Target, the catalytic domain of a dual specificity phosphatase from Rhodobacterales: MFSIFDVAIGNAALALCPLPGRFSPYLNDFAAILAWRPDLVLSLTERSEMKPVGAADFPADLKAQGIQCCHFPILDYQTPKPENAKRWQSVEAKAGRVLGQGGRVLVHCFGGCGRSGMVALRLMRRTGLSADVALFHLRAIRPCAIETPEQERWARVAFEE

Starting design, a 92-residue minibinder: NNKRVGGGLTDDEFQALAARIARDGATQGELDRLEAYLLAMTSDPRTRRRIRRIIRQARRVAKTDQRALRRLMIALLALNVEIQAARARAAQ

Backbone model:
């Protein structure tokens, strides 16, 4: 039920999953994440999504285990807001450094489909894949990845310098 | 799971007990049951040493440091995930 979807991209370790607690008990899902050994977790859910499934402590639990967490909430079915573009660029650069050093990055949203799919596509492109190759690969692993045309368009935007 | 092993626990009962302990604290007997379960699931000496180390630490903090106990139960649950994955591979 809870699964971690590995996107095997050369030497990069990138994966997607649902919010821990959505499909099975929170601590069991958190334990599965810990066993996957992320160096960085990008947490894309609003706090209002996390509390009902027992995930309110997720960022603190990651920190207690020595795992870095960037909590960057994105509204369901949407993209990062323009007013948060600078903060997103910082988060993306950090994730890019972790991947570039052979580290392990886990991205989650509520279902592990829309928001996490668009972020995963963008991170795959940062490792050097074309958008079309990356999307094909991503959807072979997670068919529901990227739920709206706006999310796909955002994931395809050229990188800023 | 249906099958009881060490400590008289199924895998589902092991997970539920560890989660309850992470929330509410542990008796020494409960920690003994968790340890017996995991030691029954693996013969690997390094893994058995890790199990014993985590449980020893949990015994020390069981009544005095709930935050540390929670962290240790999470580590135990993650170790169980690793052990079950290794068992599944060996059964192929």
């Amino acid at each position: 039920m809870f699964s971690i979807f590995d996107v095997a991209i050369g030497n990069a370790a990138l994966a997607l999953c649902p919010l821990p607690g959505r499909f099975s008990p929170y601590l069991n899902d958190f334990a599965a994440i810990l066993a996957w050994r992320p160096d960085l977790v990008l947490s894309l859910t609003e706090r209002s999504e996390m509390k009902p499934v027992g995930a309110a402590d997720f960022p603190a639990d990651l920190k207690a285990q020595g795992i870095q967490c960037c909590h960057f909430p994105i509204l369901d079915y949407q993209t990062p807001k323009p007013e948060n573009a600078k903060r997103w660029q910082s988060v993306e650069a950090k994730a890019g450094r972790v991947l570039g050093q052979g580290g392990r990055v886990l991205v989650h949203c509520f279902g592990g489909c829309g928001r996490s799919g668009m972020v995963a596509l963008r991170l795959m492109r940062r490792t050097g894949l074309s958008a079309d190759v990356a999307l094909f690969h991503l959807r072979a692993i997670r068919p529901c990845a990227i739920e709206t045309p706006e999310q796909e368009r955002w994931a395809r935007v050229a990188f800023e310098e | 799971n249906n099958k009881r092993v060490g400590g008289g626990l199924t895998d589902d009962e092991f997970q539920a007990l560890a989660a309850r302990i992470a929330r509410d604290g542990a008796t020494q007997g409960e920690l003994d049951r968790l340890e017996a379960y995991l030691l029954a699931m693996t013969s690997d000496p390094r893994t058995r040493r890790r199990i014993r180390r985590i449980i020893r630490q949990a015994r020390r903090v069981a009544k005095t440091d709930q935050r540390a106990l929670r962290r240790l139960m999470i580590a135990l649950l993650a170790l169980n995930v690793e052990i079950q994955a290794a068992r599944a591979r060996a059964a192929q």

The site is a largely helical surface of the target, drawn from the stretches Pro25 to Ala35 and Asp57 to Gln65. Binder helix 4 lies across it, with Ile74, Leu77, Ala78 and Val81 covering a nonpolar patch made of target Leu27, Phe30, Ala31, Leu34 and Ala35. At either end, binder Arg70 pairs with target Asp61 and binder Glu82 with target Arg37, while Gln15 of binder helix 1 meets target Asn28. All structures and outcomes here come from computation, and none is a measurement. The starting design serves as the current lead, and every mutation is in the binder.

Arg70→His is predicted to be very harmful. In the current lead, this helix 4 arginine makes a salt bridge with target Asp61; with histidine there, the binder cannot be placed reliably on the target. Histidine is shorter and mostly uncharged at neutral pH, so it probably cannot sustain the ion pair. Arg70 stays.

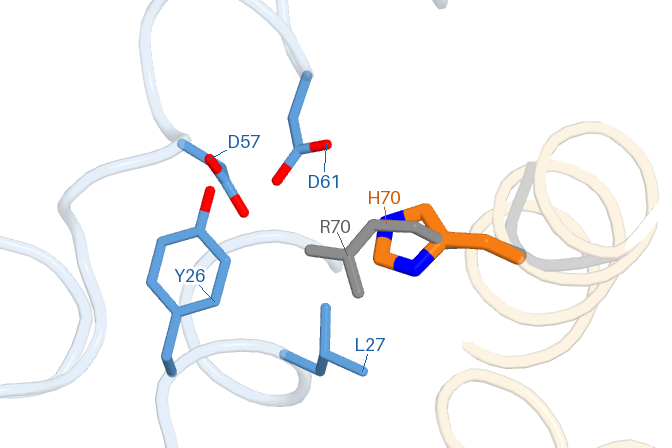
Arg70→His laid onto the lead's pose near target Tyr26, Leu27, Asp57 and Asp61, with the old side chain gray, the new one orange and target residues blue. Throughout, dashed lines are the polar contacts of just the one model drawn; the text counts only contacts that most of the models share.

With Ala19→Ile/Arg70→Asn, predicted affinity falls steeply. Ala19, on binder helix 1, only grazes target Leu27 in the lead, and Arg70 pairs with target Asp61. The mutant has no dependable bound arrangement. Losing the positive charge is a plausible cause, but the isoleucine's effect cannot be separated from the asparagine's. Neither mutation is kept.

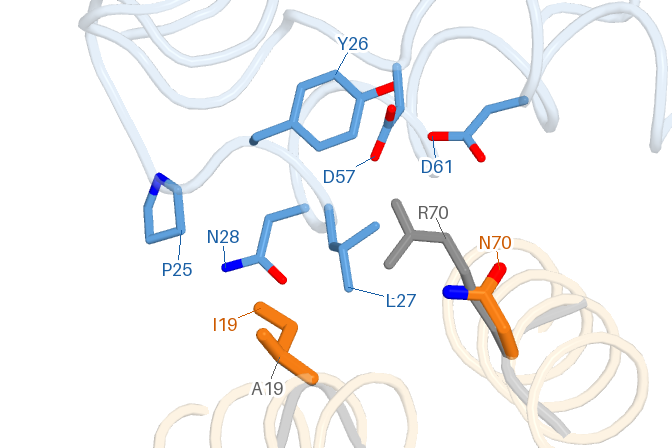
Ala19→Ile/Arg70→Asn superposed on the lead's pose, with target Pro25, Tyr26, Leu27, Asn28, Asp57 and Asp61.

The calculation strongly disfavors Arg70→Gly. Glycine has no side chain to offer target Asp61, and the binder's position becomes uncertain. Its flexible backbone may also loosen helix 4, although the missing charge is a simpler explanation that covers histidine and asparagine as well. The lead is unchanged.

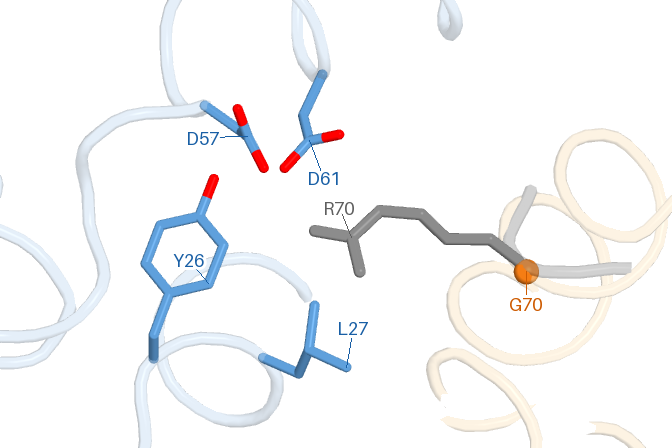
Arg70→Gly overlaid on the lead's pose, beside target Tyr26, Leu27, Asp57 and Asp61.

Ala19→Arg is predicted to boost binding greatly. Where alanine just reaches target Leu27, arginine lies against target Pro25, Leu27 and Asn28 and hydrogen-bonds to Asn28. Its long aliphatic stem and polar tip seem well matched to this mixed surface, giving helix 1 a firmer hold. Elsewhere, binder Arg50 no longer sits close to target Arg37, which may relieve some repulsion. This mutant becomes the current lead.

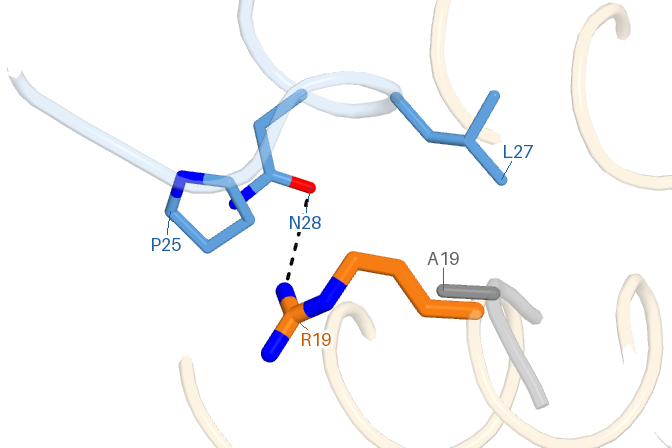
Ala19→Arg with target Pro25, Leu27 and Asn28.

For Leu77→Phe/Glu82→Leu, predicted affinity falls far below that of the new lead. Both positions are on helix 4: Leu77 rests on target Leu27, while Glu82, paired with target Arg37 at the start, now merely brushes target Ala35. The mutant yields no trustworthy complex. A rigid ring might crowd the packing, or a leucine might be ill suited to the interface rim, but the blame cannot be divided. Both are dropped.

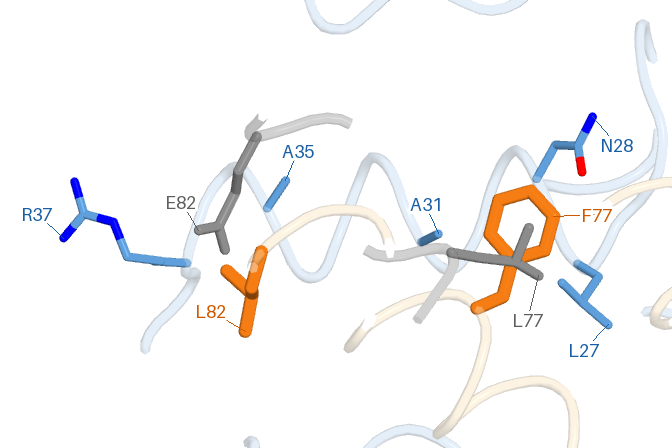
Leu77→Phe/Glu82→Leu with target Leu27, Asn28, Ala31, Ala35 and Arg37.

Val81→Trp is predicted to diminish binding. The helix 4 valine sits against target Ala35, whereas tryptophan lies on target Ala31 and Ala32 and hydrogen-bonds to the backbone of target Asn28. These new contacts do not explain the decline. A compact side chain may simply fit this alanine-rich surface better than a broad indole. Val81 is retained.

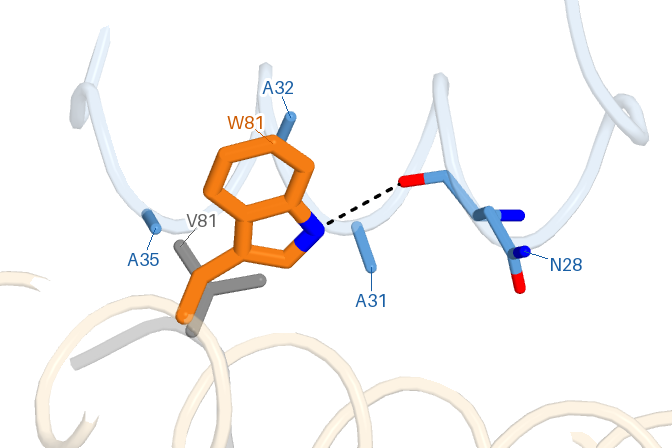
Val81→Trp beside target Asn28, Ala31, Ala32 and Ala35.

Gln15→Ile is heavily disfavored by the calculation. On helix 1, the glutamine both touches target Asn28 and hydrogen-bonds to it; with isoleucine, no convincing binding mode emerges. A branched hydrocarbon is probably a poor partner for the asparagine amide, though shape and polarity change together and either could matter. The lead keeps Gln15.

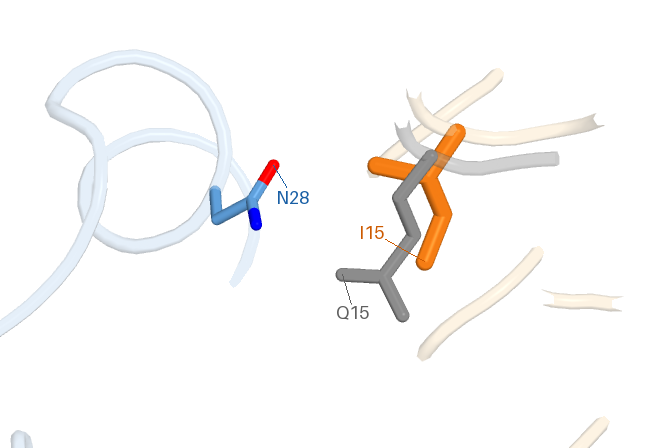
Gln15→Ile next to target Asn28.

Predicted affinity falls with Arg70→Lys, though less than with the earlier replacements at this position. Lysine preserves the salt bridge to target Asp61, which supports the idea that positive charge matters here. The contacts leave the remaining loss unexplained, but arginine's broad guanidinium group may engage this acidic area better than a single amino group does. Arginine stays.

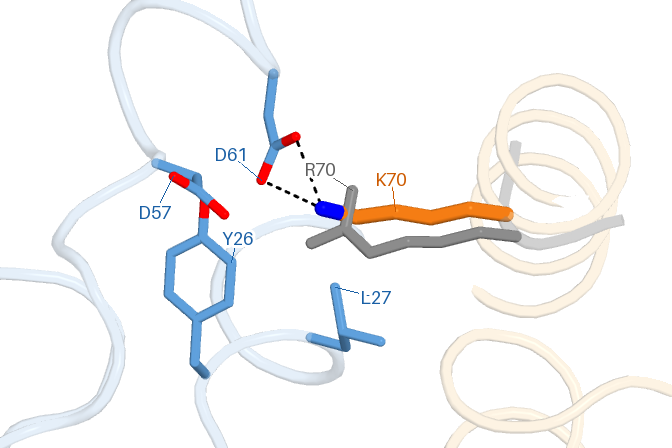
Arg70→Lys with target Tyr26, Leu27, Asp57 and Asp61.

The mutation Ile74→Met is predicted to be harmful. Like the isoleucine on helix 4, methionine nestles against target Leu27 and Phe30, and it also reaches target Asp61. In addition, binder Arg71 gains a backbone hydrogen bond to target Gln65, and binder Val81 meets target Ala31. The wider contact does not account for the result; perhaps flexible methionine fills the spot less snugly than branched isoleucine. The mutant is set aside.

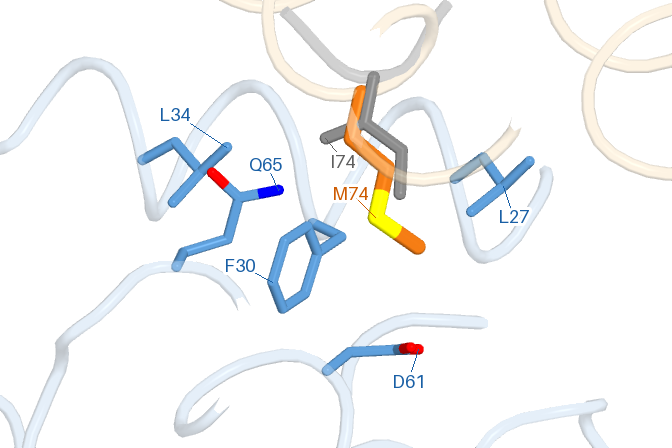
Ile74→Met among target Leu27, Phe30, Leu34, Asp61 and Gln65.

Ile74→His is predicted to diminish binding sharply. The lead's hydrophobic contact with target Leu27 and Phe30 gives way to a complex too uncertain to interpret. A flat, polar imidazole would probably fit poorly here and be costly to bury without hydrogen-bond partners. Ile74 remains.

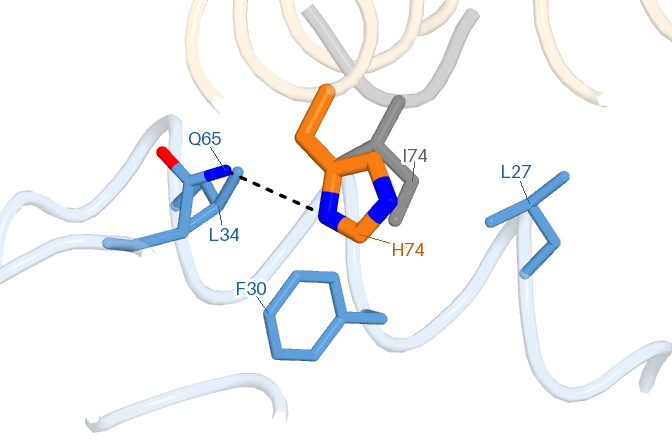
Ile74→His with target Leu27, Phe30, Leu34 and Gln65.

The double mutant Ala22→Gln/Glu82→Asp is strongly disfavored by the calculation. In the lead, Ala22 on helix 1 has only glancing contact with target Leu27, as does Glu82 with target Ala35, yet the mutant cannot be positioned with confidence. Such faint contacts do not explain so large a loss. Glutamine could crowd its neighbors, or aspartate, a weaker helix former than glutamate, could unsettle helix 4. Neither goes forward.

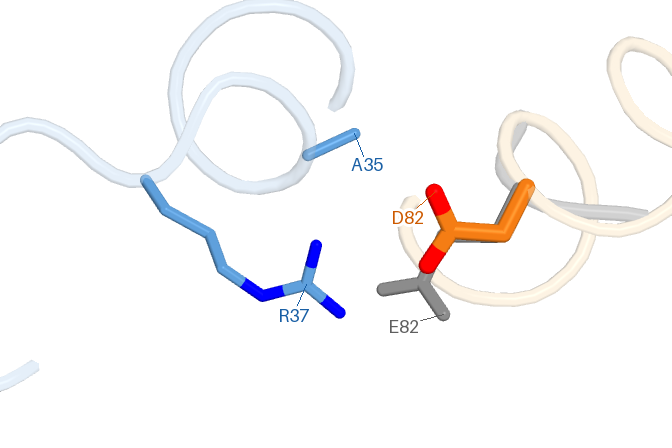
The Glu82→Asp mutation laid onto the lead's pose, with target Ala35 and Arg37.

With Ile74→Arg, predicted affinity drops a long way. A long, charged side chain replaces the one that covers target Leu27 and Phe30, and the model settles on no reliable placement. Burying charge against these nonpolar residues is the likely difficulty, even with acidic target Asp61 nearby. The current lead stands.

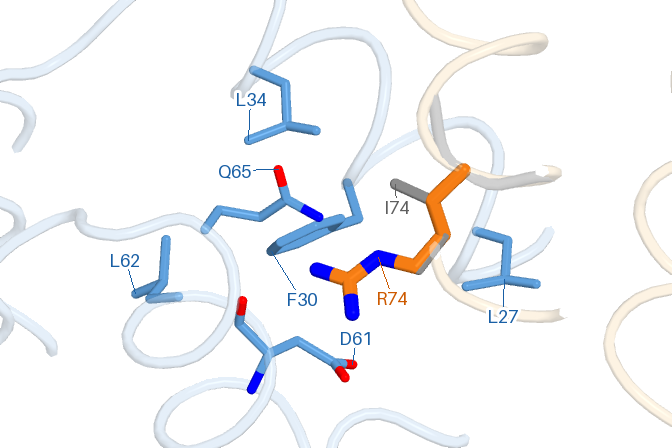
Ile74→Arg superposed on the lead's pose, among target Leu27, Phe30, Leu34, Asp61, Leu62 and Gln65.

Ala75→Gln is predicted to be helpful. The helix 4 alanine makes no lasting contact with the target, whereas glutamine extends far enough to hydrogen-bond to target Gln65. One turn away, binder Arg71 now leans on target Ala64 and makes a backbone hydrogen bond to the same Gln65. Amides can both donate and accept hydrogen bonds, which probably suits this polar border of the site. The mutant, carrying Arg19 and Gln75, is now the current lead.

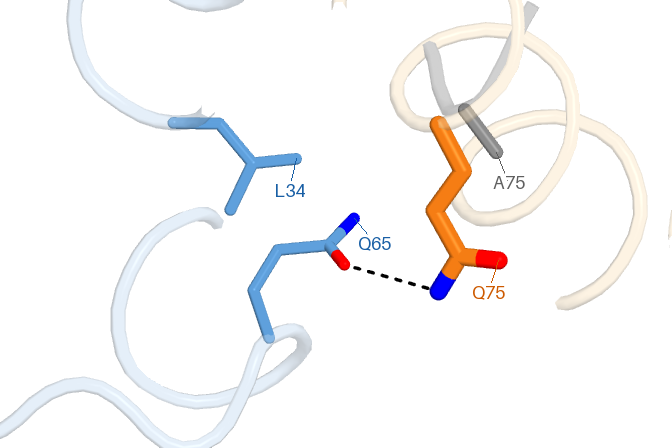
Ala75→Gln beside target Leu34 and Gln65.

Ile74→Trp is predicted to be severely harmful. Isoleucine fits against target Leu27 and Phe30, but the tryptophan mutant has no well-defined position on the target. Since tryptophan is largely nonpolar, bulk is the likelier problem. Taken with methionine, histidine and arginine, it suggests that this position is selective for shape as well as hydrophobicity. Isoleucine is kept.

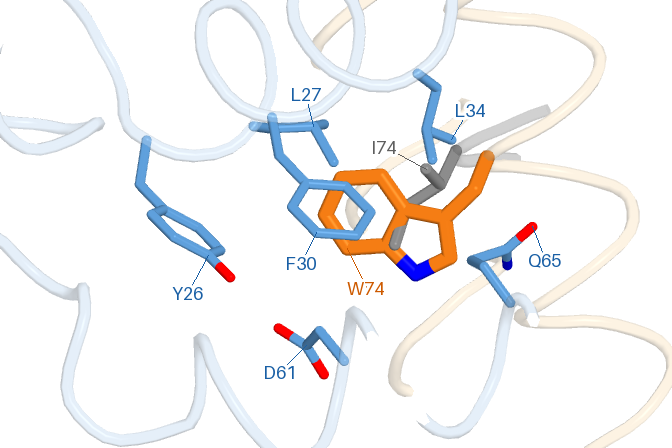
Ile74→Trp with target Tyr26, Leu27, Phe30, Leu34, Asp61 and Gln65.

Predicted affinity rises with Asp11→Leu/Arg71→Gln. On helix 4, Gln71 retains the arginine's contact with target Ala64 and its backbone hydrogen bond to target Gln65, and adds hydrogen bonds to target Asp61 and Gln65. Position 11, on helix 1, has no persistent target contact before or after. Elsewhere, binder Val81 picks up target Ala31. Around target Asn28, binder Gln15 trades its hydrogen bond for packing, and binder Arg19 loses its packing but keeps its hydrogen bond. The polar network at Gln71 is a plausible source of the gain, but neither mutation is tested alone. Both enter the current lead.

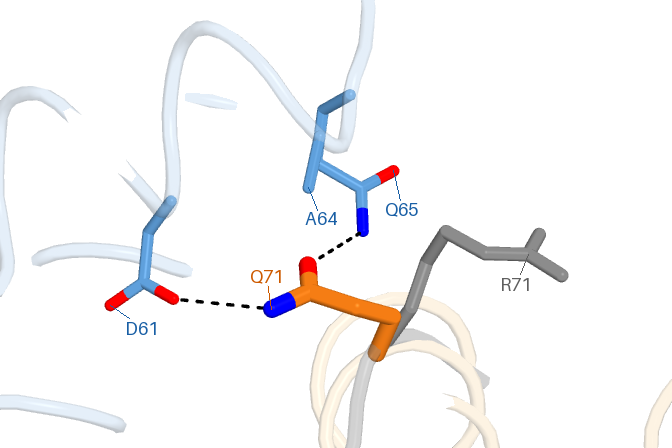
The Arg71→Gln mutation with target Asp61, Ala64 and Gln65.

Ala40→Ser is predicted to be harmless, with computed affinity about the same. Neither residue at this helix 2 position engages the target steadily, so the added hydroxyl presumably has little bearing on the interface. The lead keeps its alanine.

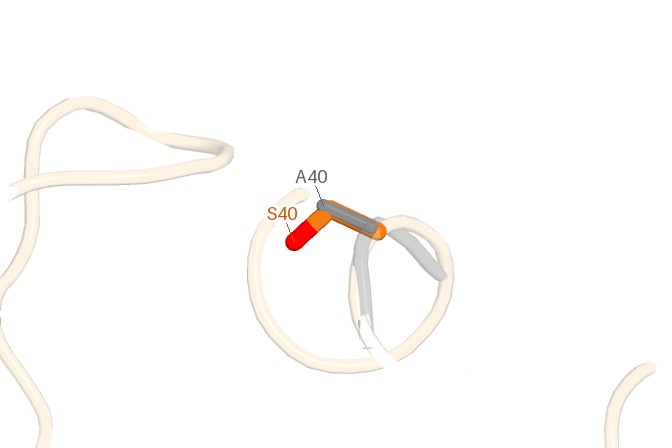
Ala40→Ser, with no target residue near enough to be drawn.

The best design overall is Asp11→Leu/Ala19→Arg/Arg71→Gln/Ala75→Gln, with a confidently modelled interface and predicted affinity far above that of the start. Its sequence is: NNKRVGGGLTLDEFQALARRIARDGATQGELDRLEAYLLAMTSDPRTRRRIRRIIRQARRVAKTDQRALRQLMIQLLALNVEIQAARARAAQ

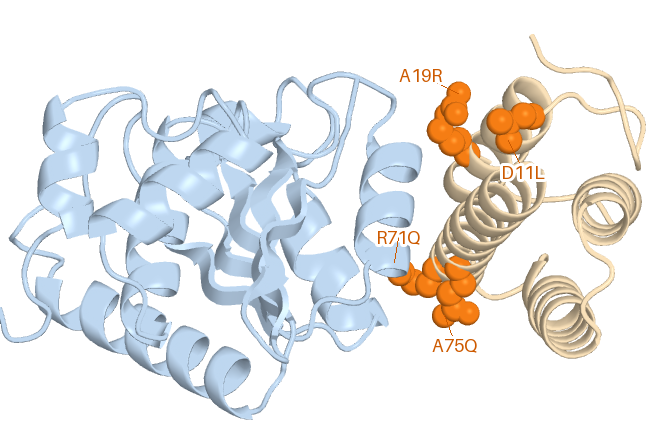
The whole final complex, with the target pale blue, the binder pale orange and side chains that differ from the start as orange spheres.

Against this target, the predictions favor a helix that lays modestly sized aliphatic side chains along the nonpolar patch. Binder Ile74 covers target Leu27 and Phe30, binder Leu77 adds to the contact with target Leu27, binder Ala78 fits against target Ala31 and Leu34, and binder Val81 spans target Ala31, Ala32 and Ala35. Isoleucine is preferred to every alternative tried at position 74.

Around that core, they favor long polar side chains. Binder Arg70 forms salt bridges with target Asp57 and Asp61 in the final model, and lysine is only a partial substitute. Glutamines at binder positions 71 and 75 hydrogen-bond to target Gln65, with Gln71 also reaching target Asp61, although its benefit is seen only alongside binder Leu11. On helix 1, Arg19 lies over target Pro25 and Leu27 and hydrogen-bonds to target Asn28, which binder Gln15 also touches.

The calculation disfavors removing the positive charge at binder position 70, placing polar, charged or bulky residues at 74, enlarging 81 to tryptophan and putting isoleucine at 15. The paired changes at 77 and 82 and at 22 and 82 are also predicted to be costly, with the responsible positions unresolved.